# Designing a nanobody against an OmpA-like domain

The target is an OmpA-like domain-containing protein from Flavobacteriales; the sequence may represent just one domain. The binder is a 125-residue nanobody, with three variable loops called CDR1, CDR2 and CDR3.

Target: MHIESHTDSRGEDAYNLALSDKRAAATMAWFIDKGIAKERLSAKGYGEEQLVNECSNGVKCTEKEHLLNRRSMFIRSN

Starting nanobody: QVQLVESGGGVVQTGDSLMLSCTVSGHISSNYIMGWFRQTPRKQREFVAAIIVSNGLAIYGNSVKGRFTVSRDNAKNMVYLRMNSLKPEDTAVYFCAVFGLGYYDDEGFPEVDYWGQGTQVTVSS

Modelled complex:
């Protein structure tokens, strides 16, 4: 399983990338603690690199629209 | 706003089966984990089982692996916990939970975003 973490666009790109990477790693560690073998897991932070809407830096959006970008993704590995 | 309501708890005997249900109301993203925790008076809240909403992967605590099955009905926004071969040590308040919505504490641990009110399961010897 591949674990992704994403932020909204608010804040610096480097900060958001580091934050999302820490969150993805912590999520992976949680799954390992629950008994999933670490060989079955991978984790990566994407910061604000993969927004799901047009709420990029400098665009005015609602909190609800930003919330859609603050997400974790859990992708099956085949 | 997401709200969680558990049902299906009760008093059963050792060896019995029981199925818990959790009704989820409000808008649900496909990007989070739905699960079950349990609490006894003498122990911290214990992870029981979870299912990843987007891909259906189930995760089990070691004490329940092979006896419990978690599932989801996406059309009904429901999560189920089927508990087989129940033992007195399974006696607890069982809580439905939603987590993985993108908020974490400073230690980077996923926090539970929504808790249900809990349903009592009592297994008699």
């Amino acid at each position: 399983m591949h674990i992704e973490s994403h932020t909204d666009s608010r804040g610096e790109d480097a900060y958001n990338l580091a934050l999302s990477d820490k969150r993805a790693a912590a999520t992976m560690a949680w799954f390992i603690d629950k008994g999933i073998a670490k060989e079955r897991l991978s984790a990566k932070g994407y910061g604000e690199e993969q927004l799901v809407n047009e709420c990029s830096n400098g665009v005015k959006c609602t909190e609800k629209e930003h919330l859609l970008n603050r997400r974790s993704m859990f992708i099956r590995s085949n | 706003q997401v709200q969680l309501v558990e049902s299906g708890g009760g008093v059963v005997q050792t060896g019995d089966s029981l199925m818990l249900s959790c009704t989820v109301s409000g808008h649900i993203s496909s990007n989070y984990i739905m699960g079950w925790f349990r609490q006894t008076p003498r122990k911290q809240r214990e992870f029981v089982a979870a299912i990843i909403v987007s891909n259906g992967l189930a995760i089990y605590g070691n004490s329940v692996k092979g006896r419990f099955t978690v599932s989801r009905d996406n059309a009904k926004n429901m999560v189920y916990l089927r508990m087989n071969s129940l033992k007195p040590e399974d006696t607890a308040v069982y809580f439905c939970a939603v987590f993985g919505l993108g908020y974490y504490d400073d230690e980077g641990f996923p926090e539970v975003d929504y808790w249900g009110q809990g349903t009592q399961v009592t297994v008699s010897s």

The site includes helical target residues such as Arg23, Trp30, Phe31 and Lys34, strand residues Met1 and Ser72 to Ile75, and loop residues such as Ile36 and Arg76. Numbering is sequential along each chain, rather than by an antibody scheme, and all mutations are in the nanobody.

Every structure and binding effect here is a computed estimate, not a measurement. Each design modifies the running best and is compared with it.

## 1. N31K

Does N31K weaken or strengthen predicted association with the target? Asn31, in CDR1, has no assignable contacts, because the starting nanobody cannot be placed reliably.

Result: It does neither, in the prediction. The longer, positively charged lysine leaves the placement just as uncertain, and the starting design stays.

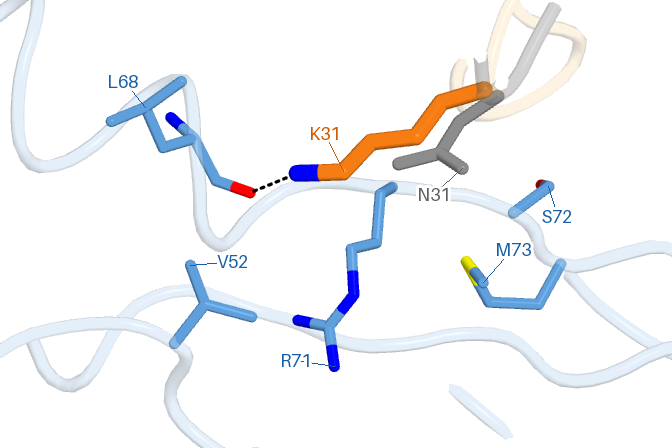
N31K near target Arg71, Ser72 and Met73, with the old side chain gray, the new one orange and target residues blue. Here and below, any dashes link polar atoms that lie close in one sampled model; the text goes by what most predictions agree on, which may be fewer bonds.

## 2. Y32N, I52F and Y104D

Suppose someone swaps in Y32N, I52F and Y104D, one in each CDR. Would that be a predicted upgrade? None of the old residues has a known partner.

Result: No, more of a wash. Removing two aromatic rings and adding another yields no dependable binding arrangement, so the mutations are dropped.

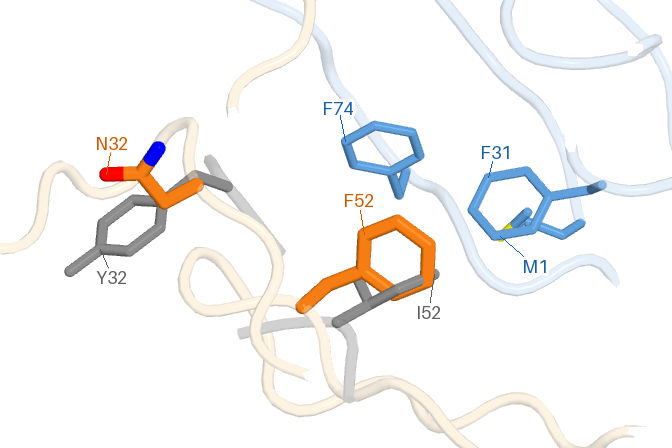
I52F and Y32N, with target Met1, Phe31 and Phe74.

## 3. Y104D

Does Y104D alone improve predicted binding? It replaces a CDR3 tyrosine, whose contacts are undetermined, with a small acidic residue.

Result: No, it is predicted to be roughly neutral. The complex remains ill-defined, which says little about what this position prefers.

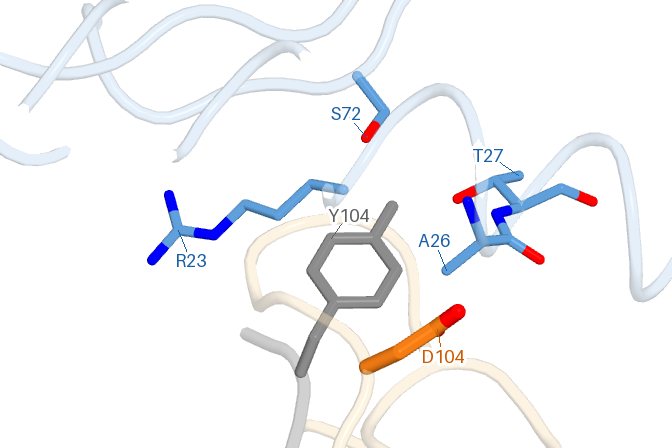
Y104D, with target Arg23, Ala26, Thr27 and Ser72.

## 4. L57E

Should L57E go into affinity maturation, judging by the prediction? Leu57 is a hydrophobic CDR2 residue with no established partner.

Result: No; it seems to undermine modelled binding. A negative charge may be unwelcome here, but neither version docks convincingly, so contacts cannot explain the decline.

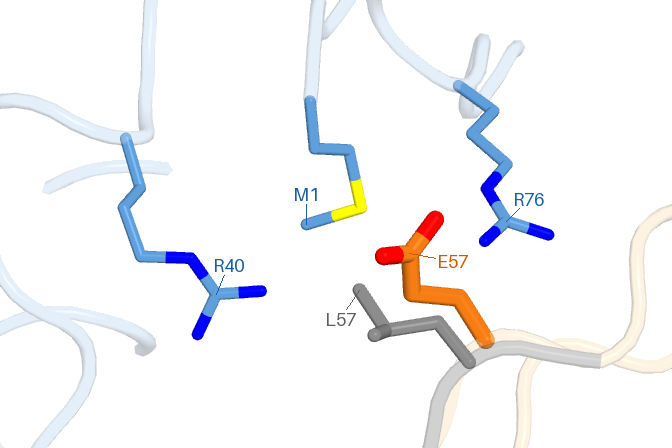
L57E, with target Met1, Arg40 and Arg76.

## 5. L101F

Does L101F weaken or strengthen the modelled association? Leu101 sits in CDR3, its contacts likewise unresolved.

Result: It strengthens the predicted association and becomes the running best. A credible complex appears, with Phe101 against target Ser72 and Phe74. The broad, rigid ring probably covers this strand surface better than leucine, giving the loop an anchor.

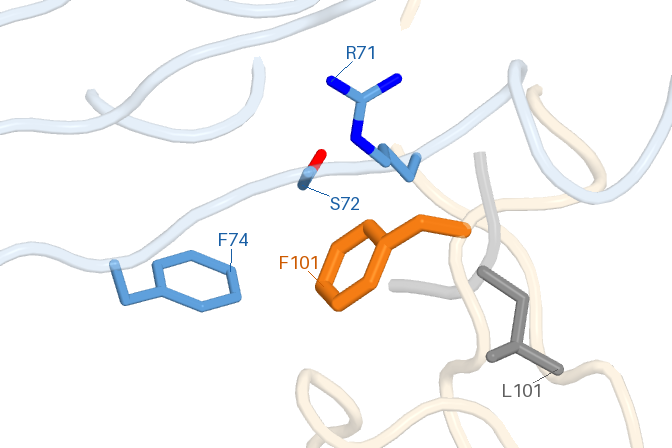
L101F, with target Arg71, Ser72 and Phe74.

## 6. N55D

Suppose someone swaps in N55D. Would that be an upgrade for computed binding? Asn55, in CDR2, rests against target Arg76.

Result: No, a predicted downgrade, and the nanobody loses its defined position. An acid beside arginine looks attractive, but evidently that is not enough in this design. The contacts do not reveal why.

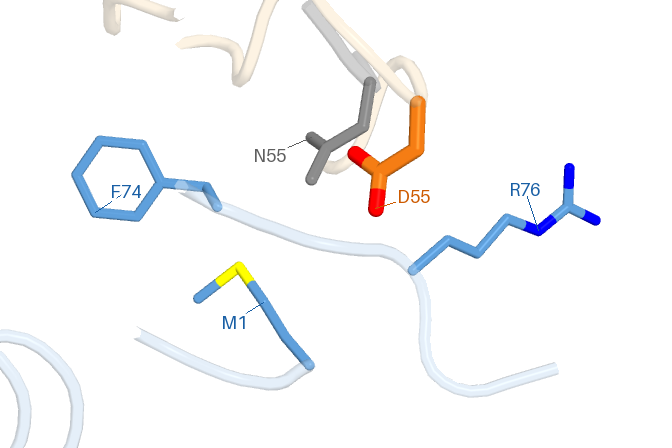
N55D, with target Met1, Phe74 and Arg76.

## 7. F101L, Y104K and F109L

Do F101L, Y104K and F109L, all in CDR3, improve predicted binding? Phe101 meets target Ser72 and Phe74. Tyr104 lies against target Arg23 and hydrogen-bonds to Ser72, while Phe109 touches target Ala26 and Trp30.

Result: No, they make predicted binding worse, and no reliable placement survives. Three contacting rings disappear at once. Reversing the helpful L101F could be explanation enough, so the other two mutations cannot be judged separately.

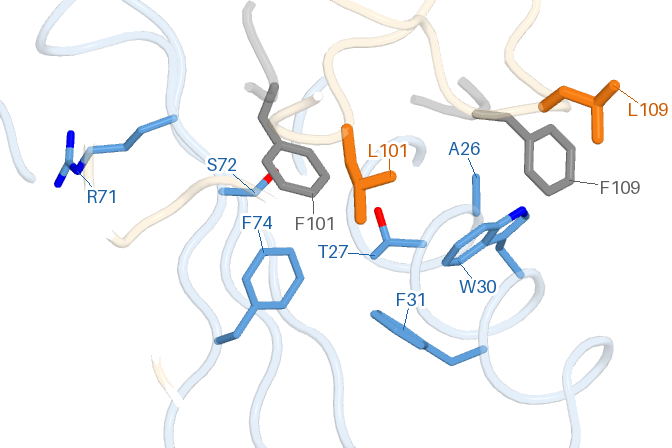
F101L and F109L, with target Ala26, Trp30, Ser72 and Phe74.

## 8. I33Q, D106P and G108P

On predicted binding, should I33Q, D106P and G108P go into affinity maturation? Ile33 in CDR1 contacts target Phe31 and Phe74. In CDR3, Asp106 has a backbone hydrogen bond with target Lys22, and Gly108 only grazes Lys22, Arg23 and Ala26.

Result: Yes; they seem to boost modelled binding greatly, and all three enter the running best. The nanobody shifts. Pro106 settles against target Lys22 and Arg23, Pro108 against Ala26, Thr27 and Trp30, while Gln33 keeps only Phe31. Framework Tyr60 gains a backbone-to-backbone hydrogen bond with target Lys34. The prolines plausibly stiffen CDR3 and offer nonpolar rings to the helix, though no mutation is tested alone.

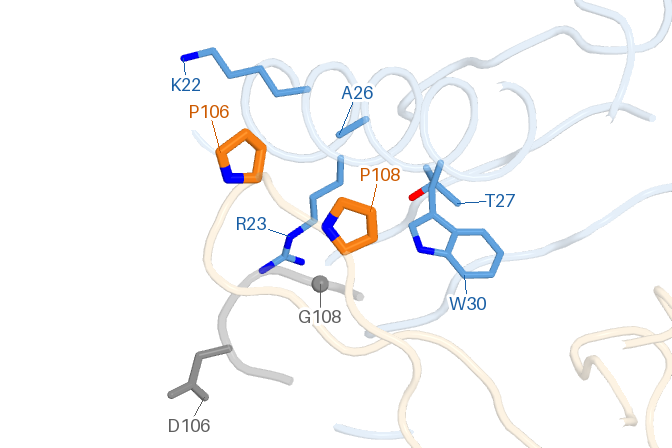
G108P and D106P, with the old binder laid onto the new pose beside target Lys22, Arg23, Ala26, Thr27 and Trp30.

## 9. Q33I, N55D and Y103F

Do Q33I, N55D and Y103F weaken or strengthen the predicted association? Gln33 touches target Phe31, and Asn55 brushes Met1 and Arg76. Tyr103, in CDR3, leans on target Arg23 and hydrogen-bonds to Thr27 and Ser72.

Result: They strengthen it in the prediction, giving a new running best. Ile33 regains target Phe74, Asp55 sits closer against Met1 and Arg76, and Phe103 keeps Arg23 without the hydrogen bonds. Nanobody Ile52 and Leu57 also recover target Phe74 and Met1, respectively. Better hydrophobic contact may account for the gain. Since N55D hurt earlier, it either depends on its surroundings or is carried by the other mutations.

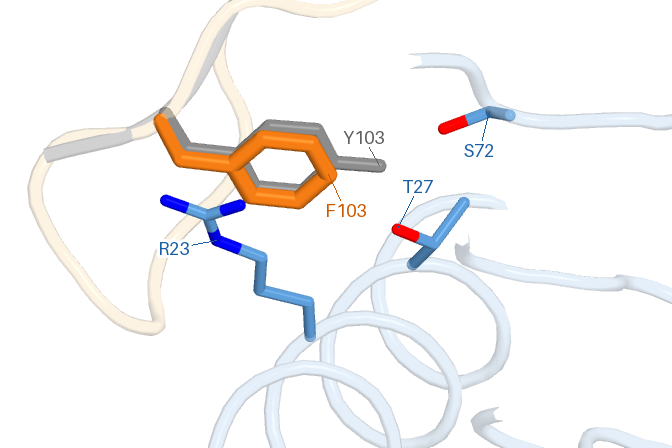
Y103F, with target Arg23, Thr27 and Ser72.

## 10. N31F, F101Y and P108Q

Suppose someone swaps in N31F, F101Y and P108Q. Would that be a predicted upgrade? Asn31 touches target Met73, Phe101 nestles among Thr27, Trp30, Phe31 and Phe74, and Pro108 covers Ala26 and Trp30.

Result: No, a large predicted downgrade, with no trustworthy docking left. Tyrosine may force a hydroxyl into a mostly nonpolar cluster, and glutamine gives up proline's rigidity. The extra bulk at position 31 could also contribute.

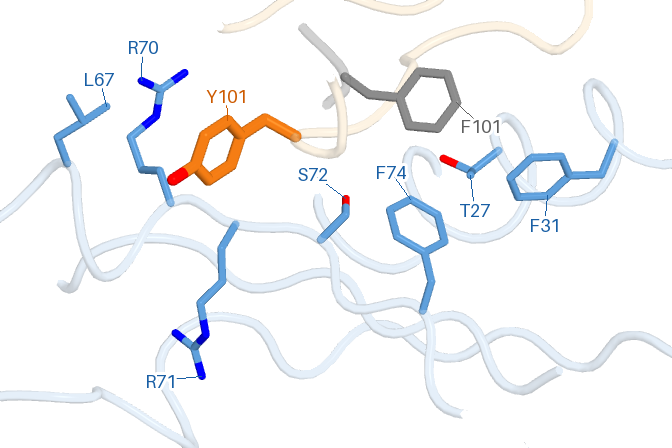
F101Y, with target Thr27, Phe31, Ser72 and Phe74.

## 11. D55V, L57F and F103M

Do D55V, L57F and F103M improve computed binding? Asp55 contacts target Met1 and Arg76, Leu57 contacts Met1 and Ile36, and Phe103 lies along Arg23.

Result: No, they make predicted binding much worse, despite added contacts. Val55 reaches target Ile75 and forms a backbone hydrogen bond with Arg76, while Phe57 reaches Arg40. Met103 touches target Arg23 and Arg70, with a backbone hydrogen bond to the former. However, nanobody Asp105 loses target Leu19 and its salt bridge to Arg23, and Pro106 leaves Lys22. A loosened CDR3 hold on the helix may outweigh the additions.

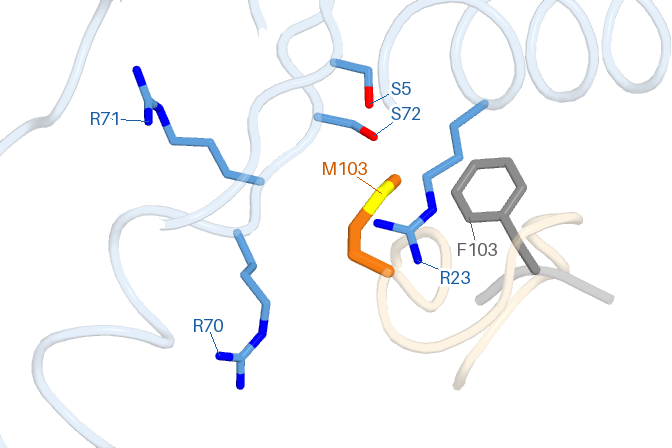
F103M, with the old binder laid onto the new pose beside target Arg23, Arg70, Arg71 and Ser72.

## 12. S54G, A58Q and I59V

Should the CDR2 mutations S54G, A58Q and I59V go into affinity maturation, going by the prediction? Ser54 hydrogen-bonds to the backbone of target Phe74, Ala58 skims Ile36, and Ile59 fits against Trp30, Phe31, Lys34 and Ile36.

Result: No; they seem to undermine modelled binding. Gly54 cannot supply the side-chain hydrogen bond, Gln58 adds no partner, and the shorter Val59 misses target Ile36. Nanobody Tyr60 also loses its backbone bond to target Lys34. Trimming two contacting side chains probably loosens the fit.

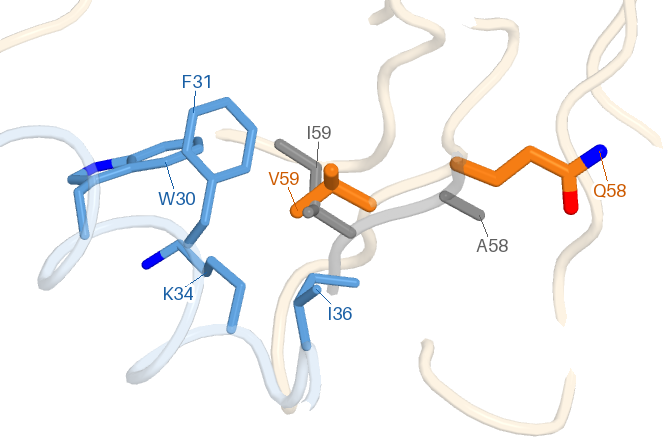
I59V and A58Q, with target Trp30, Phe31, Lys34 and Ile36.

## 13. F103L

Does F103L weaken or strengthen the predicted association? The Phe103 ring rests on target Arg23.

Result: It weakens it sharply in the prediction. Leu103 has a backbone hydrogen bond with target Arg23 but now lies against Arg70 and Arg71. Nanobody Pro106 loses target Lys22, and Pro108 trades Trp30 for Thr27. A flat aromatic face can lie along arginine in a way branched leucine cannot, which may explain why tyrosine and phenylalanine both serve here.

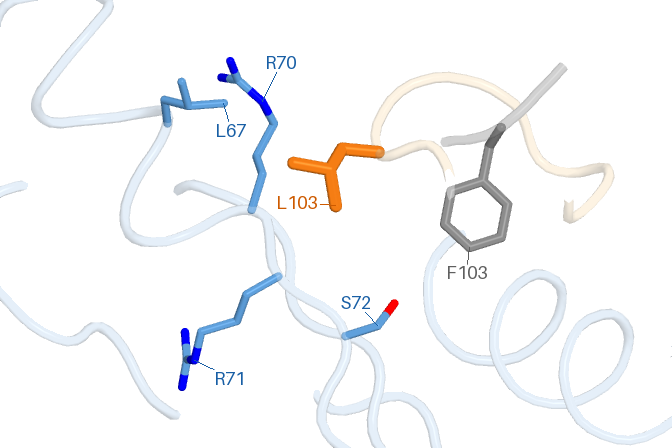
F103L, with the old binder laid onto the new pose beside target Leu67, Arg70, Arg71 and Ser72.

## 14. S54T, F103E and D105N

Suppose someone swaps in S54T, F103E and D105N. Would that upgrade modelled binding? Ser54 bonds to the backbone of target Phe74 and Phe103 contacts Arg23. Asp105, in CDR3, touches target Leu19 and forms a salt bridge with Arg23.

Result: No, a steep predicted downgrade, and the placement becomes unreliable. Target Arg23 is deprived of both the ring and its original charged partner, and glutamate apparently cannot compensate. The effect of threonine's extra methyl group cannot be separated out.

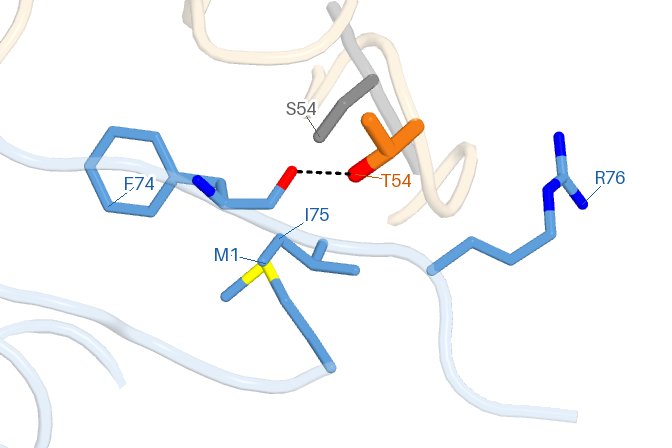
S54T, with target Met1, Phe74, Ile75 and Arg76.

## 15. S30A, D55Q and F103L

Do S30A, D55Q and F103L improve predicted binding? Ser30 in CDR1 lightly touches target Phe74, Asp55 meets Met1 and Arg76, and Phe103 meets Arg23.

Result: No, they make predicted binding far worse. Ala30 has no lasting contact, Gln55 keeps only target Met1, and Leu103 leaves Arg23 for a backbone hydrogen bond with Arg70. F103L is very damaging alone, so the other mutations may be harmless, but they do not rescue it.

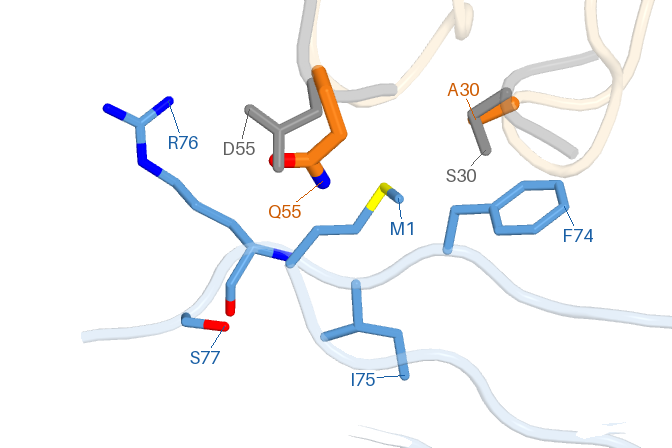
D55Q and S30A, with target Met1, Phe74 and Arg76.

## 16. I52L

Does the prediction support taking I52L into affinity maturation? Ile52, in CDR2, fits among target Met1, Phe31 and Phe74.

Result: No; it seems to undermine computed binding severely. Leu52 keeps target Met1 and Phe31 but loses Phe74, while nanobody Asp55 and Leu57 both lose Met1. Leucine is the same size as isoleucine but branches farther from the backbone, suggesting that shape matters here.

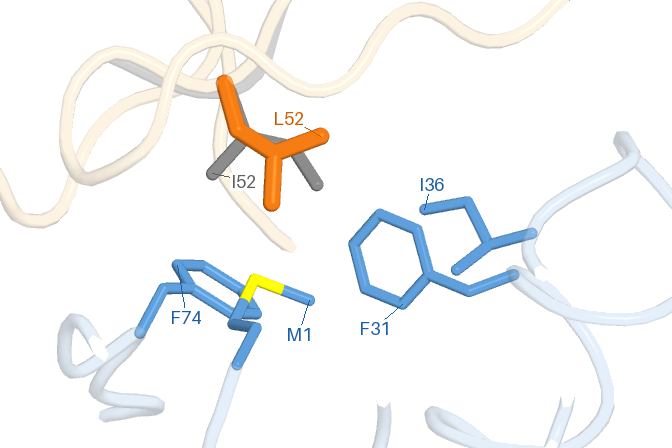
I52L, with target Met1, Phe31, Ile36 and Phe74.

## 17. L57V, A58P and F99K

Do L57V, A58P and F99K weaken or strengthen the modelled association? Leu57 contacts target Met1 and Ile36, Ala58 grazes Ile36, and Phe99 in CDR3 brushes target Trp30.

Result: They weaken it greatly in the prediction, leaving no convincing complex. Valine shortens a hydrophobic contact, proline may distort CDR2, and lysine puts charge near a nonpolar patch. Any of these could be responsible.

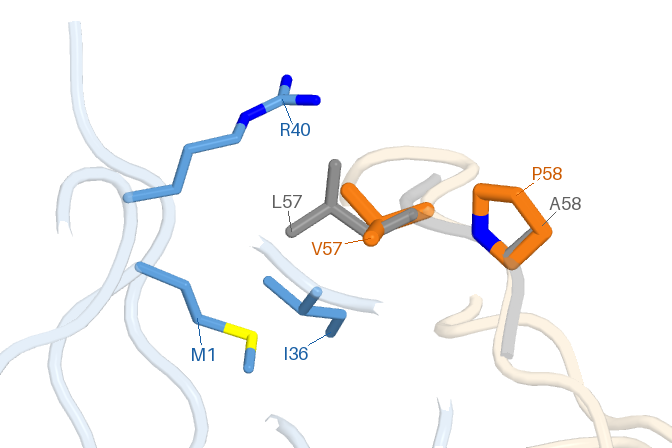
L57V and A58P, with the variant laid onto the earlier design's pose beside target Met1, Ile36 and Arg40.

## The best design and what the target wants

The best is design 9, which carries N55D, L101F, Y103F, D106P and G108P relative to the start. It is predicted to bind far better, with moderate confidence in its interface.

Final nanobody: QVQLVESGGGVVQTGDSLMLSCTVSGHISSNYIMGWFRQTPRKQREFVAAIIVSDGLAIYGNSVKGRFTVSRDNAKNMVYLRMNSLKPEDTAVYFCAVFGFGFYDPEPFPEVDYWGQGTQVTVSS

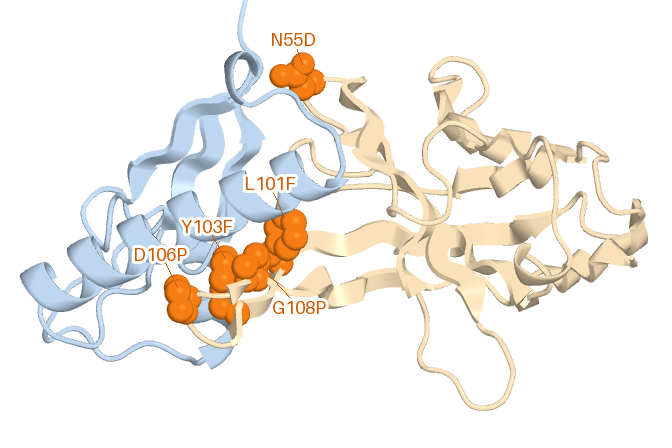
The whole final complex, with the target pale blue, the binder pale orange and side chains that differ from the start as orange spheres.

The predictions favor close hydrophobic coverage of target Trp30, Phe31 and Phe74, extending to Met1 and Ile36. Nanobody Phe101, Ile33, Ile52, Leu57 and Ile59 supply it. The clearest single-mutation evidence is for phenylalanine over leucine at 101 and isoleucine over leucine at 52.

Along the target helix, the predictions favor an aromatic ring at nanobody position 103 and an acid at 105, both meeting target Arg23, with prolines at 106 and 108. At the edges, nanobody Ser54 and Tyr60 hydrogen-bond to the target backbone, and Asp55 sits beside target Arg76. Support for the prolines, Asp105 and Ser54 comes only from combined mutations, and that for Asp55 is mixed.

The predictions argue against losing the rings at 101 and 103, and more tentatively against shortening the hydrophobic CDR2 side chains or adding polar groups to the central patch. Even conservative swaps can be costly, and extra contacts do not guarantee better predicted binding.